# Reviewing a minibinder against a Rhodobacterales integron protein

A histidine next to a pair of aspartates marks a surface loop of the target, an integron protein from Rhodobacterales. The site runs from this acidic loop across neighbouring strands to the end of the chain.

Target sequence: MKNLLISATVATLCCSALAAQTSVEQSKSIPIMLLPDTDHGTCSIGLQVNQGGAELRSGPGTQFPVIAILEAGHVVSGCNEQDGWDGVIDGQDETCSIGISVATPRPYIGPCDSGWIDQNSLTSIYG

Starting binder, 70 residues: MTLLEFFKKNKKNIIKNPKFREKVYEALKKGDSPEYLLEEFERAGYAVEYPNAYRLLKRIIREYEKEKKQ

The two are predicted to dock like this:
Amino acid sequence: MKNLLISATVATLCCSALAAQTSVEQSKSIPIMLLPDTDHGTCSIGLQVNQGGAELRSGPGTQFPVIAILEAGHVVSGCNEQDGWDGVIDGQDETCSIGISVATPRPYIGPCDSGWIDQNSLTSIYG
Amino acid sequence: MTLLEFFKKNKKNIIKNPKFREKVYEALKKGDSPEYLLEEFERAGYAVEYPNAYRLLKRIIREYEKEKKQ
């Protein structure tokens, strides 16, 4: 008559639990990009956090988790932009492996904290 | 001098040149649209060749527009 529905039900619950785990399995991060520039090193824009502070996120959108809070007046190096977000590095120059030109666009893989800040939370300090 | 002419003369140091913002503001005050200024950089190839300066230009324009709205 009935195939042991209990066995099928347990397998279904396990799949549901595993699916829930995998849907949260990791906070994906979108790396910021270093861009080639003819006369300027990478991440050459200086940006200062506006009044109210800023959330540093792992990707360019509010769907990405906040990984740090930066206080008003904090200065970061701007590397690229996407969807109204600035890709930034919390640090400057060769200490962060930036400031030297790259031949092609490539993701930042360096020692300093990096991430994404809403462009409305930053003001340029150069220019 | 136009913004583009200023950029051509100063491009090697443009990011930290305090006159760059002044020239962008002058152009906007004279009536050049944000779109026109960006298109001039794109037409000249500077959006690809100088992406940091192009992003700075876009940011200065946005900051000007925010100041103008008060």

Every complex described here is a computed model, and every outcome is a prediction drawn from such models rather than a measurement.

At the start, binder Tyr50, Pro51 and Asn52 meet the target's acidic loop, Leu35 to His40. The binder's fourth helix lays Arg55, Arg59 and Glu63 across the strands, while its Ile15, Phe20 and Arg21 meet the target's tail, Ser124 to Gly127. Each step makes substitutions in the incumbent, the best binder so far.

## Step 1: F20Y, R21V, P51L

With F20Y, R21V and P51L, the design is predicted to bind far worse than the start. No reliable pose emerges, so any explanation rests on the old contacts. Valine cannot reproduce binder Arg21's hydrogen bonds to target Ser124 and Tyr126, and leucine may fit poorly where proline rests against target Leu35, Pro36 and Asp37.

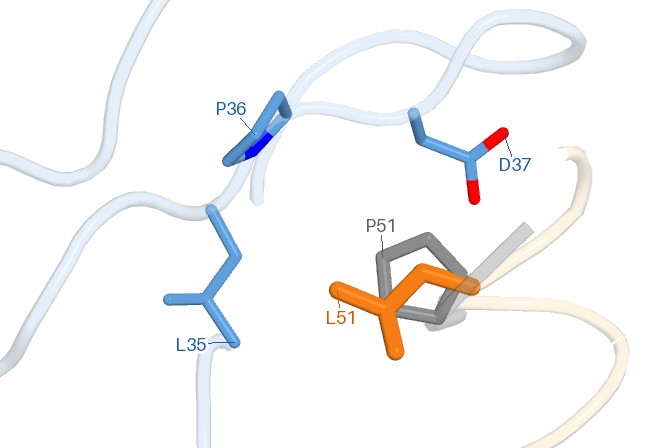
P51L beside target Leu35, Pro36 and Asp37, with the old side chain gray, the new one orange and target residues blue. Here and below, any dashes link polar atoms that lie close in one sampled model; the description keeps to bonds found in a majority of the models.

## Step 2: N52R, R62K, E63K

N52R, R62K and E63K rank far lower, leaving the binder's placement uncertain. In the incumbent, binder Asn52 hydrogen-bonds to target Asp37, Gly41 and Ser44. Arginine suits the loop's charge but may be too long, and lysine probably disrupts binder Glu63's bonds to target Ser124.

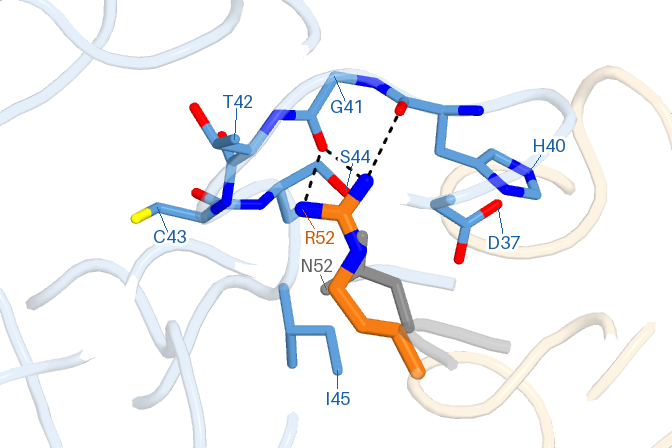
N52R among target Asp37, His40, Gly41 and Ser44.

## Step 3: E49T, K58Y, K66Q

E49T, K58Y and K66Q give a better predicted binder, which becomes the incumbent. Binder Thr49 keeps the backbone bonds to target Thr38 and adds one through its hydroxyl, while removing a negative charge near the acidic loop. Binder Tyr58 gives up the salt bridge to target Glu81, and Gln66 only grazes target Asn120. Binder Ile15 and Leu56 also gain contact with target Ile45. Threonine plausibly helps, but its effect is not isolated.

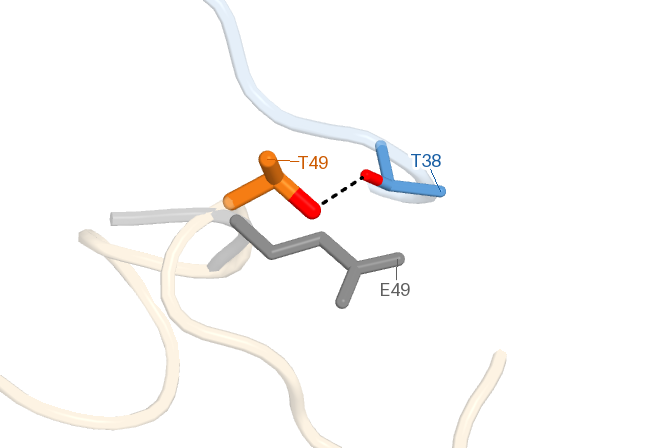
E49T next to target Thr38.

## Step 4: I15D, P18V, Y50N

The modelled interaction gets weaker with I15D, P18V and Y50N. Binder Asp15 hydrogen-bonds to target Ser44 but no longer reaches Ile45. Binder Asn50 bonds to target Asp37, Thr38 and Asp39 without the tyrosine ring's packing, and Val18 hardly meets the target. The new polar contacts seem a poor exchange for nonpolar surface.

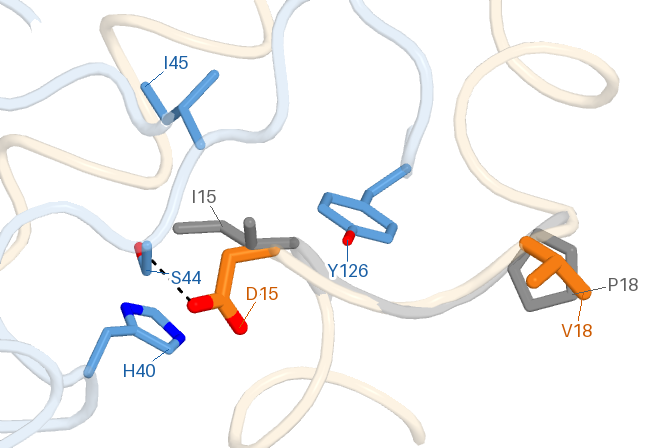
I15D and P18V with target His40, Ser44, Ile45 and Tyr126.

## Step 5: K11Y, K12Q, L56H

K11Y, K12Q and L56H produce a much poorer predicted binder, with no dependable pose. Both binder lysines bond to target His40 through their backbones, but their charges may also complement the acidic loop. Histidine introduces a polar ring where binder Leu56 lies against target Ile45.

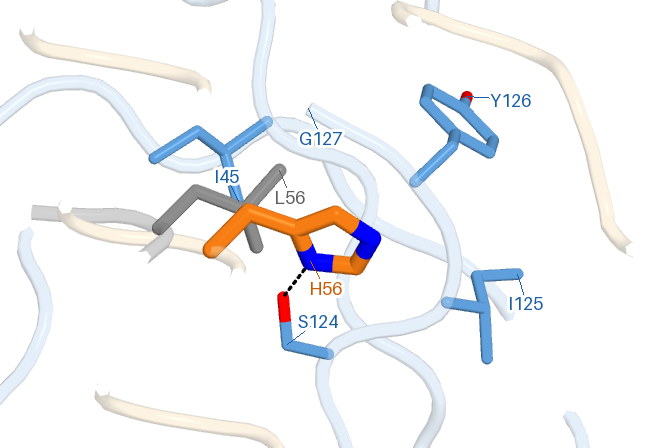
L56H near target Ile45 and Ser124 to Gly127.

## Step 6: K12A, R21D, A53V

The variant carrying K12A, R21D and A53V ranks far below the incumbent. Its pose is unresolved. Binder Arg21 had offered hydrogen bonds to the backbone of target Ser124 and Gly127, a role that short, negative aspartate is unlikely to fill. Binder Val53 might also crowd the acidic loop.

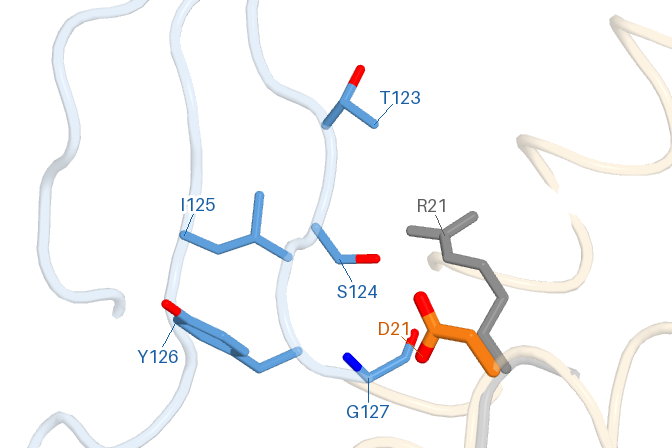
R21D by target Thr123 to Gly127, with the variant laid onto the earlier design's pose.

## Step 7: T49N, Y50Q, R55S

T49N, Y50Q and R55S weaken the modelled interaction. Binder Asn49 retains only the backbone pairing with target Thr38, and Gln50 bonds to target Asp39 without the ring's packing. Binder Ser55 reaches target Glu81 but loses arginine's contacts with target Ile45, Cys79 and Asn80. Reduced coverage of the site is a likely cause.

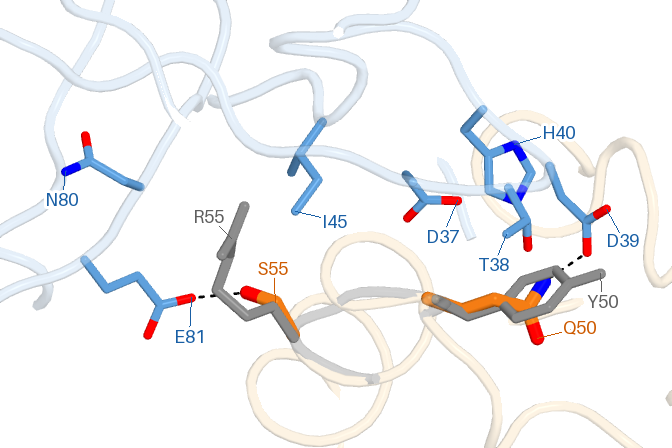
Y50Q and R55S with target Asp37 to His40, Ile45, Asn80 and Glu81.

## Step 8: K16Y, T49Q, E63L

After K16Y, T49Q and E63L, predicted binding is far worse and the binder cannot be placed reliably. Leucine has no polar group to replace binder Glu63's bonds to target Ser124. The other substitutions put hydrogen bonds to target Ser44 and Thr38 at risk.

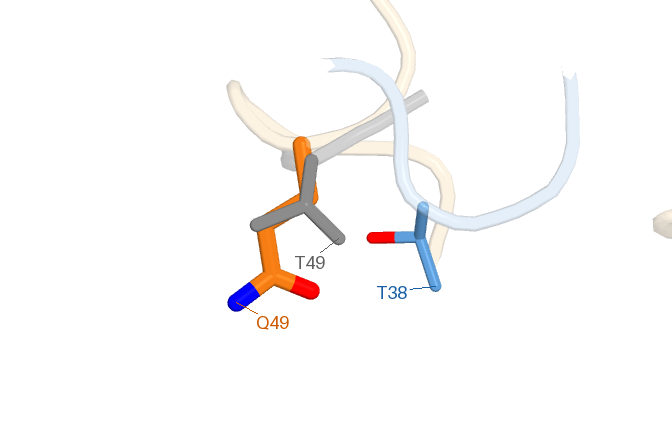
T49Q beside target Thr38.

## Step 9: F20D, R21L, R55Q

F20D, R21L and R55Q rank much lower and yield no trustworthy complex. The binder loses the ring that rests on target Gly127 and both arginines that bond to the target backbone at Cys79, Ser124 and Gly127. Its more negative charge may also suit this acidic site poorly.

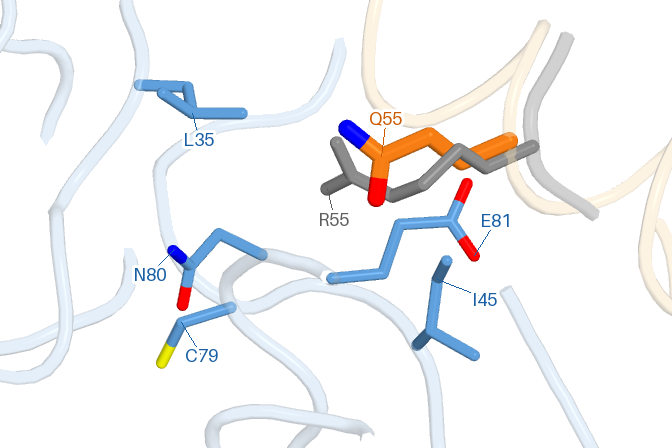
R55Q with target Leu35, Ile45, Cys79, Asn80 and Glu81.

## Step 10: F20W, P51N, E63K

A far poorer predicted binder results from F20W, P51N and E63K. Without a settled pose, the causes are conjecture. Binder Pro51 touches target Asp37 and may steady the start of its own helix, while lysine again replaces the carboxylate facing target Ser124.

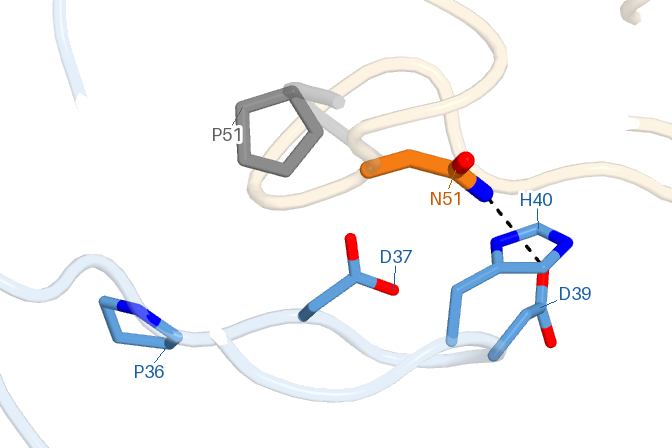
P51N near target Pro36, Asp37, Asp39 and His40.

## Step 11: T49K, Y50E, E63D

With T49K, Y50E and E63D, the design is predicted to bind worse. Binder Lys49 loses the bonds to target Thr38, and Glu50 brings its negative charge close to target Asp37 and Asp39. Binder Asp63 preserves glutamate's contacts with target Thr123 and Ser124, which suggests the cost lies mainly at the acidic loop.

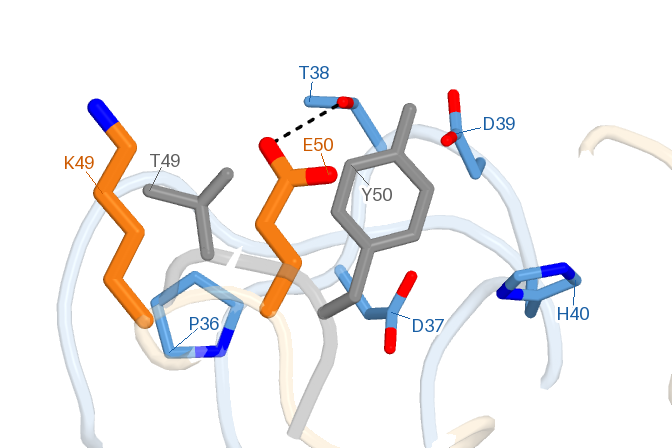
Y50E and T49K along target Pro36 to His40.

## Step 12: N52F, L56Y, R62Q

The modelled interaction becomes much weaker with N52F, L56Y and R62Q, and its geometry is uncertain. Phenylalanine cannot make binder Asn52's side-chain bond to target Asp37, and either new ring could crowd the interface. Glutamine may fall short of target Gln119 and Asn120, which binder Arg62 reaches.

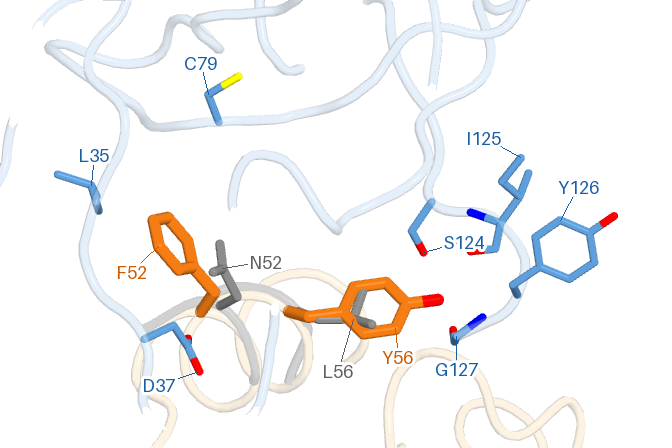
N52F and L56Y near target Leu35, Asp37, Cys79 and Tyr126, with the variant laid onto the earlier design's pose.

## Step 13: I15V, K16R, E63R

I15V, K16R and E63R send the design far down the ranking. The smaller binder Val15 keeps target His40 but loses Ser44 and Ile45, while binder Arg16 lies against target Tyr126. Binder Arg63 bonds to target Gly127 instead of Ser124, which also loses contacts from binder Arg21 and Arg59. Loosening around that serine may explain part of the drop.

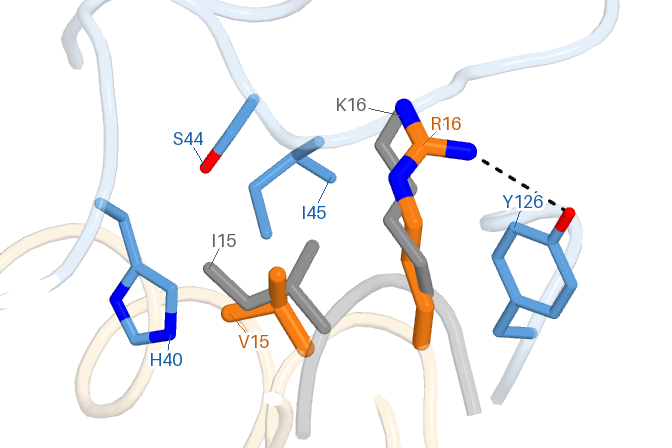
I15V and K16R with target His40, Ser44, Ile45 and Tyr126.

## Step 14: T49K, R59T, E63T

The combination of T49K, R59T and E63T is predicted to bind far worse, and no credible pose results. Threonine cannot replace binder Arg59's salt bridge to target Asp86 and may be too short to reach target Leu47. Adding β-branched residues could also destabilize the binder's helix.

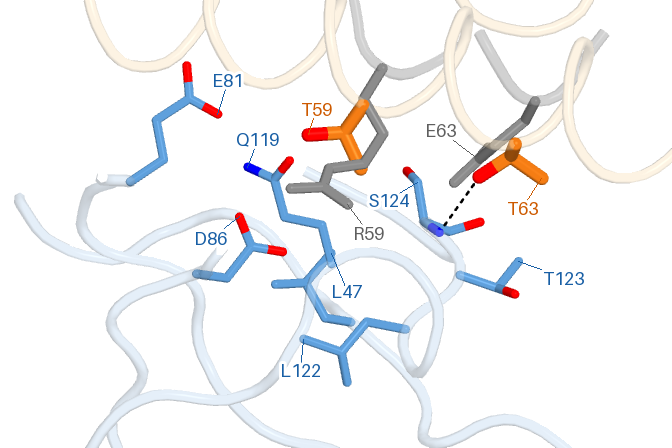
R59T and E63T facing target Leu47, Asp86, Thr123 and Ser124.

## Step 15: E22K, Y58K, R59H

E22K, Y58K and R59H make the modelled interaction far stronger, and this design becomes the incumbent. Binder His59 nestles against target Leu47, Gln119 and Leu122 and hydrogen-bonds to Asp86, so a compact polar ring appears to suit this partly nonpolar patch. Binder Lys58 restores the salt bridge to target Glu81. Binder Lys22 makes no lasting contact, though its charge may help. How the gain divides among them is unknown.

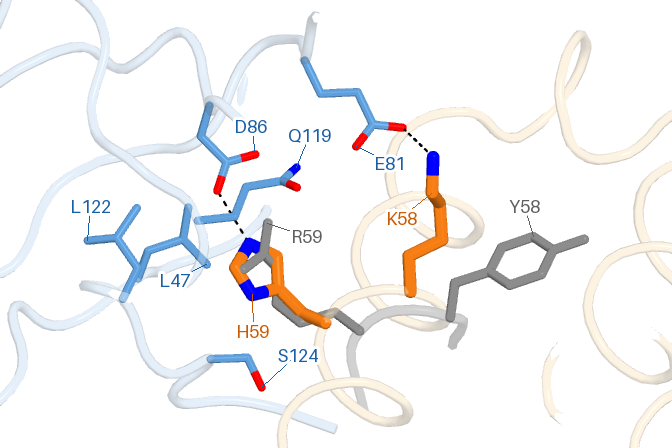
R59H and Y58K with target Leu47, Glu81, Asp86, Gln119 and Leu122.

## Step 16: I15E, F20Y, Y54F

I15E, F20Y and Y54F rank far below the new incumbent. Binder Glu15 keeps the backbone bond to target Gly127 but loses the packing against His40 and Ile45. Binder Tyr20 and Phe54 have no persistent target contact. Lost packing and added negative charge are plausible causes.

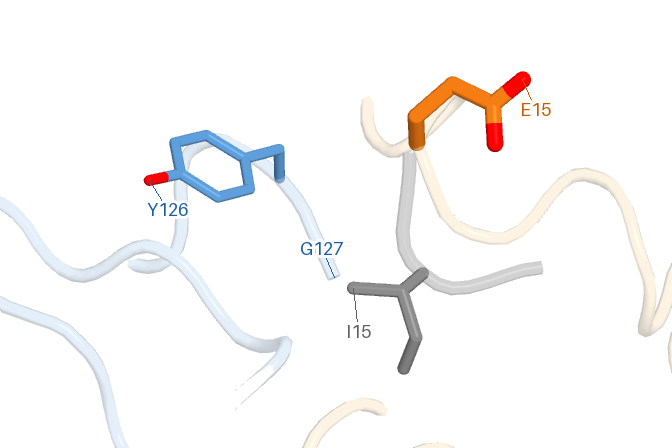
I15E by target Tyr126 and Gly127, with the old binder laid onto the new pose.

## Step 17: F20L, L56K, I60T

F20L, L56K and I60T give a poorer predicted binder. Binder Lys56 gains contacts with target Ile45, Ser124 and Ile125, while binder Thr60 stays marginal. However, binder Leu20 leaves target Gly127, and binder Ile15 and Arg21 lose hydrogen bonds to the tail. These losses apparently outweigh the gains.

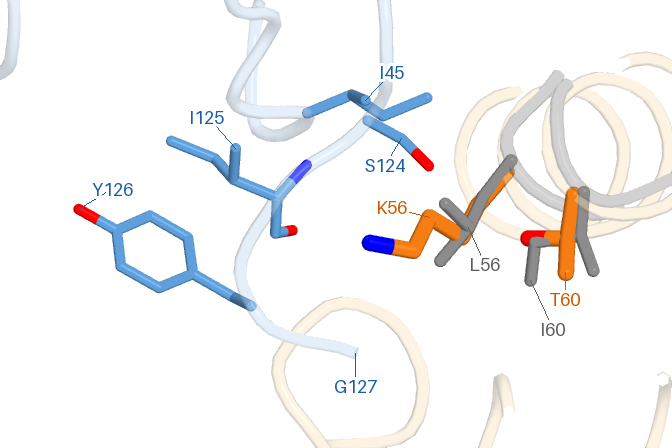
L56K and I60T near target Ile45 and Ser124 to Gly127.

## Step 18: I15H, Y50N, E63T

Predicted binding is worse with I15H, Y50N and E63T. Binder His15 hydrogen-bonds to target His40 but gives up Ile45 and Gly127. Binder Asn50 keeps only the bond to target Asp39, and Thr63 loses the bonds to target Ser124. A new salt bridge from binder Lys11 to target Asp39 seems insufficient compensation.

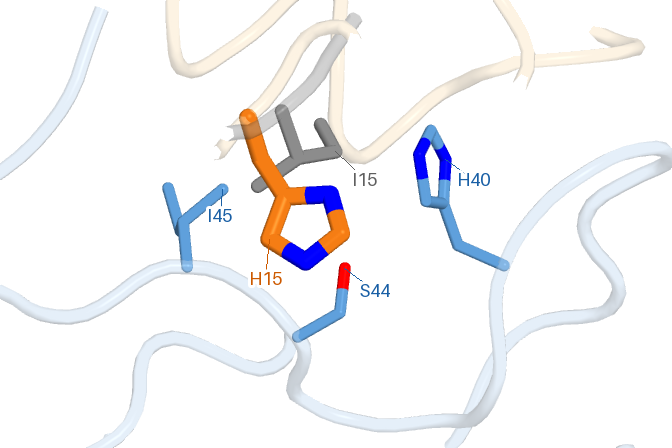
I15H beside target His40, Ser44 and Ile45.

## The resulting design

The best design comes from step 15 and ranks far above the start. It carries E22K, E49T, R59H and K66Q, with position 58 back to lysine.

Final sequence: MTLLEFFKKNKKNIIKNPKFRKKVYEALKKGDSPEYLLEEFERAGYAVTYPNAYRLLKHIIREYEQEKKQ

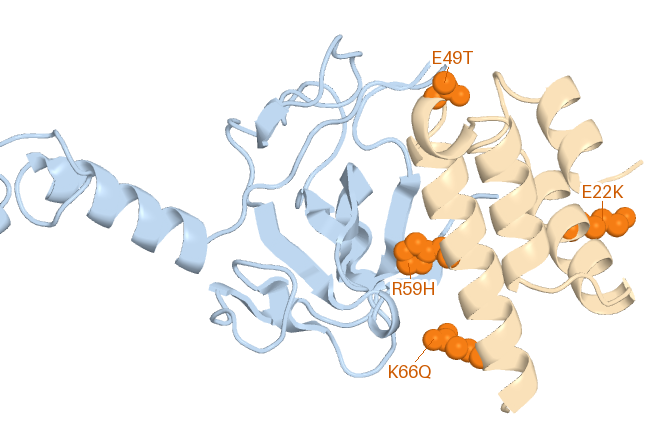
The final complex, with the target pale blue, the binder pale orange and side chains that differ from the start as orange spheres.

## What this target wants from a binder

The predictions favor a binder that holds the acidic loop, strands and tail together. Because substitutions always come in groups, each positional preference is an inference.

At the target's acidic loop, they favor binder Thr49 pairing with target Thr38, an aromatic ring at 50, proline at 51 and a small hydrogen-bonding asparagine at 52. Across the strands, they favor a long arginine at binder position 55, lysine at 58 opposite target Glu81, and histidine at 59 beside target Leu47 and Asp86. At the tail, they favor nonpolar packing from binder Ile15, Phe20 and Leu56, with Arg21 and a carboxylate at 63 both bonding to target Ser124.

The predictions argue against acidic residues at binder positions 15, 20, 21 and 50, bulky ones at 52, and positive or nonpolar ones at 63. They also disfavor trading the packing of binder Ile15 or Tyr50 for extra hydrogen bonds.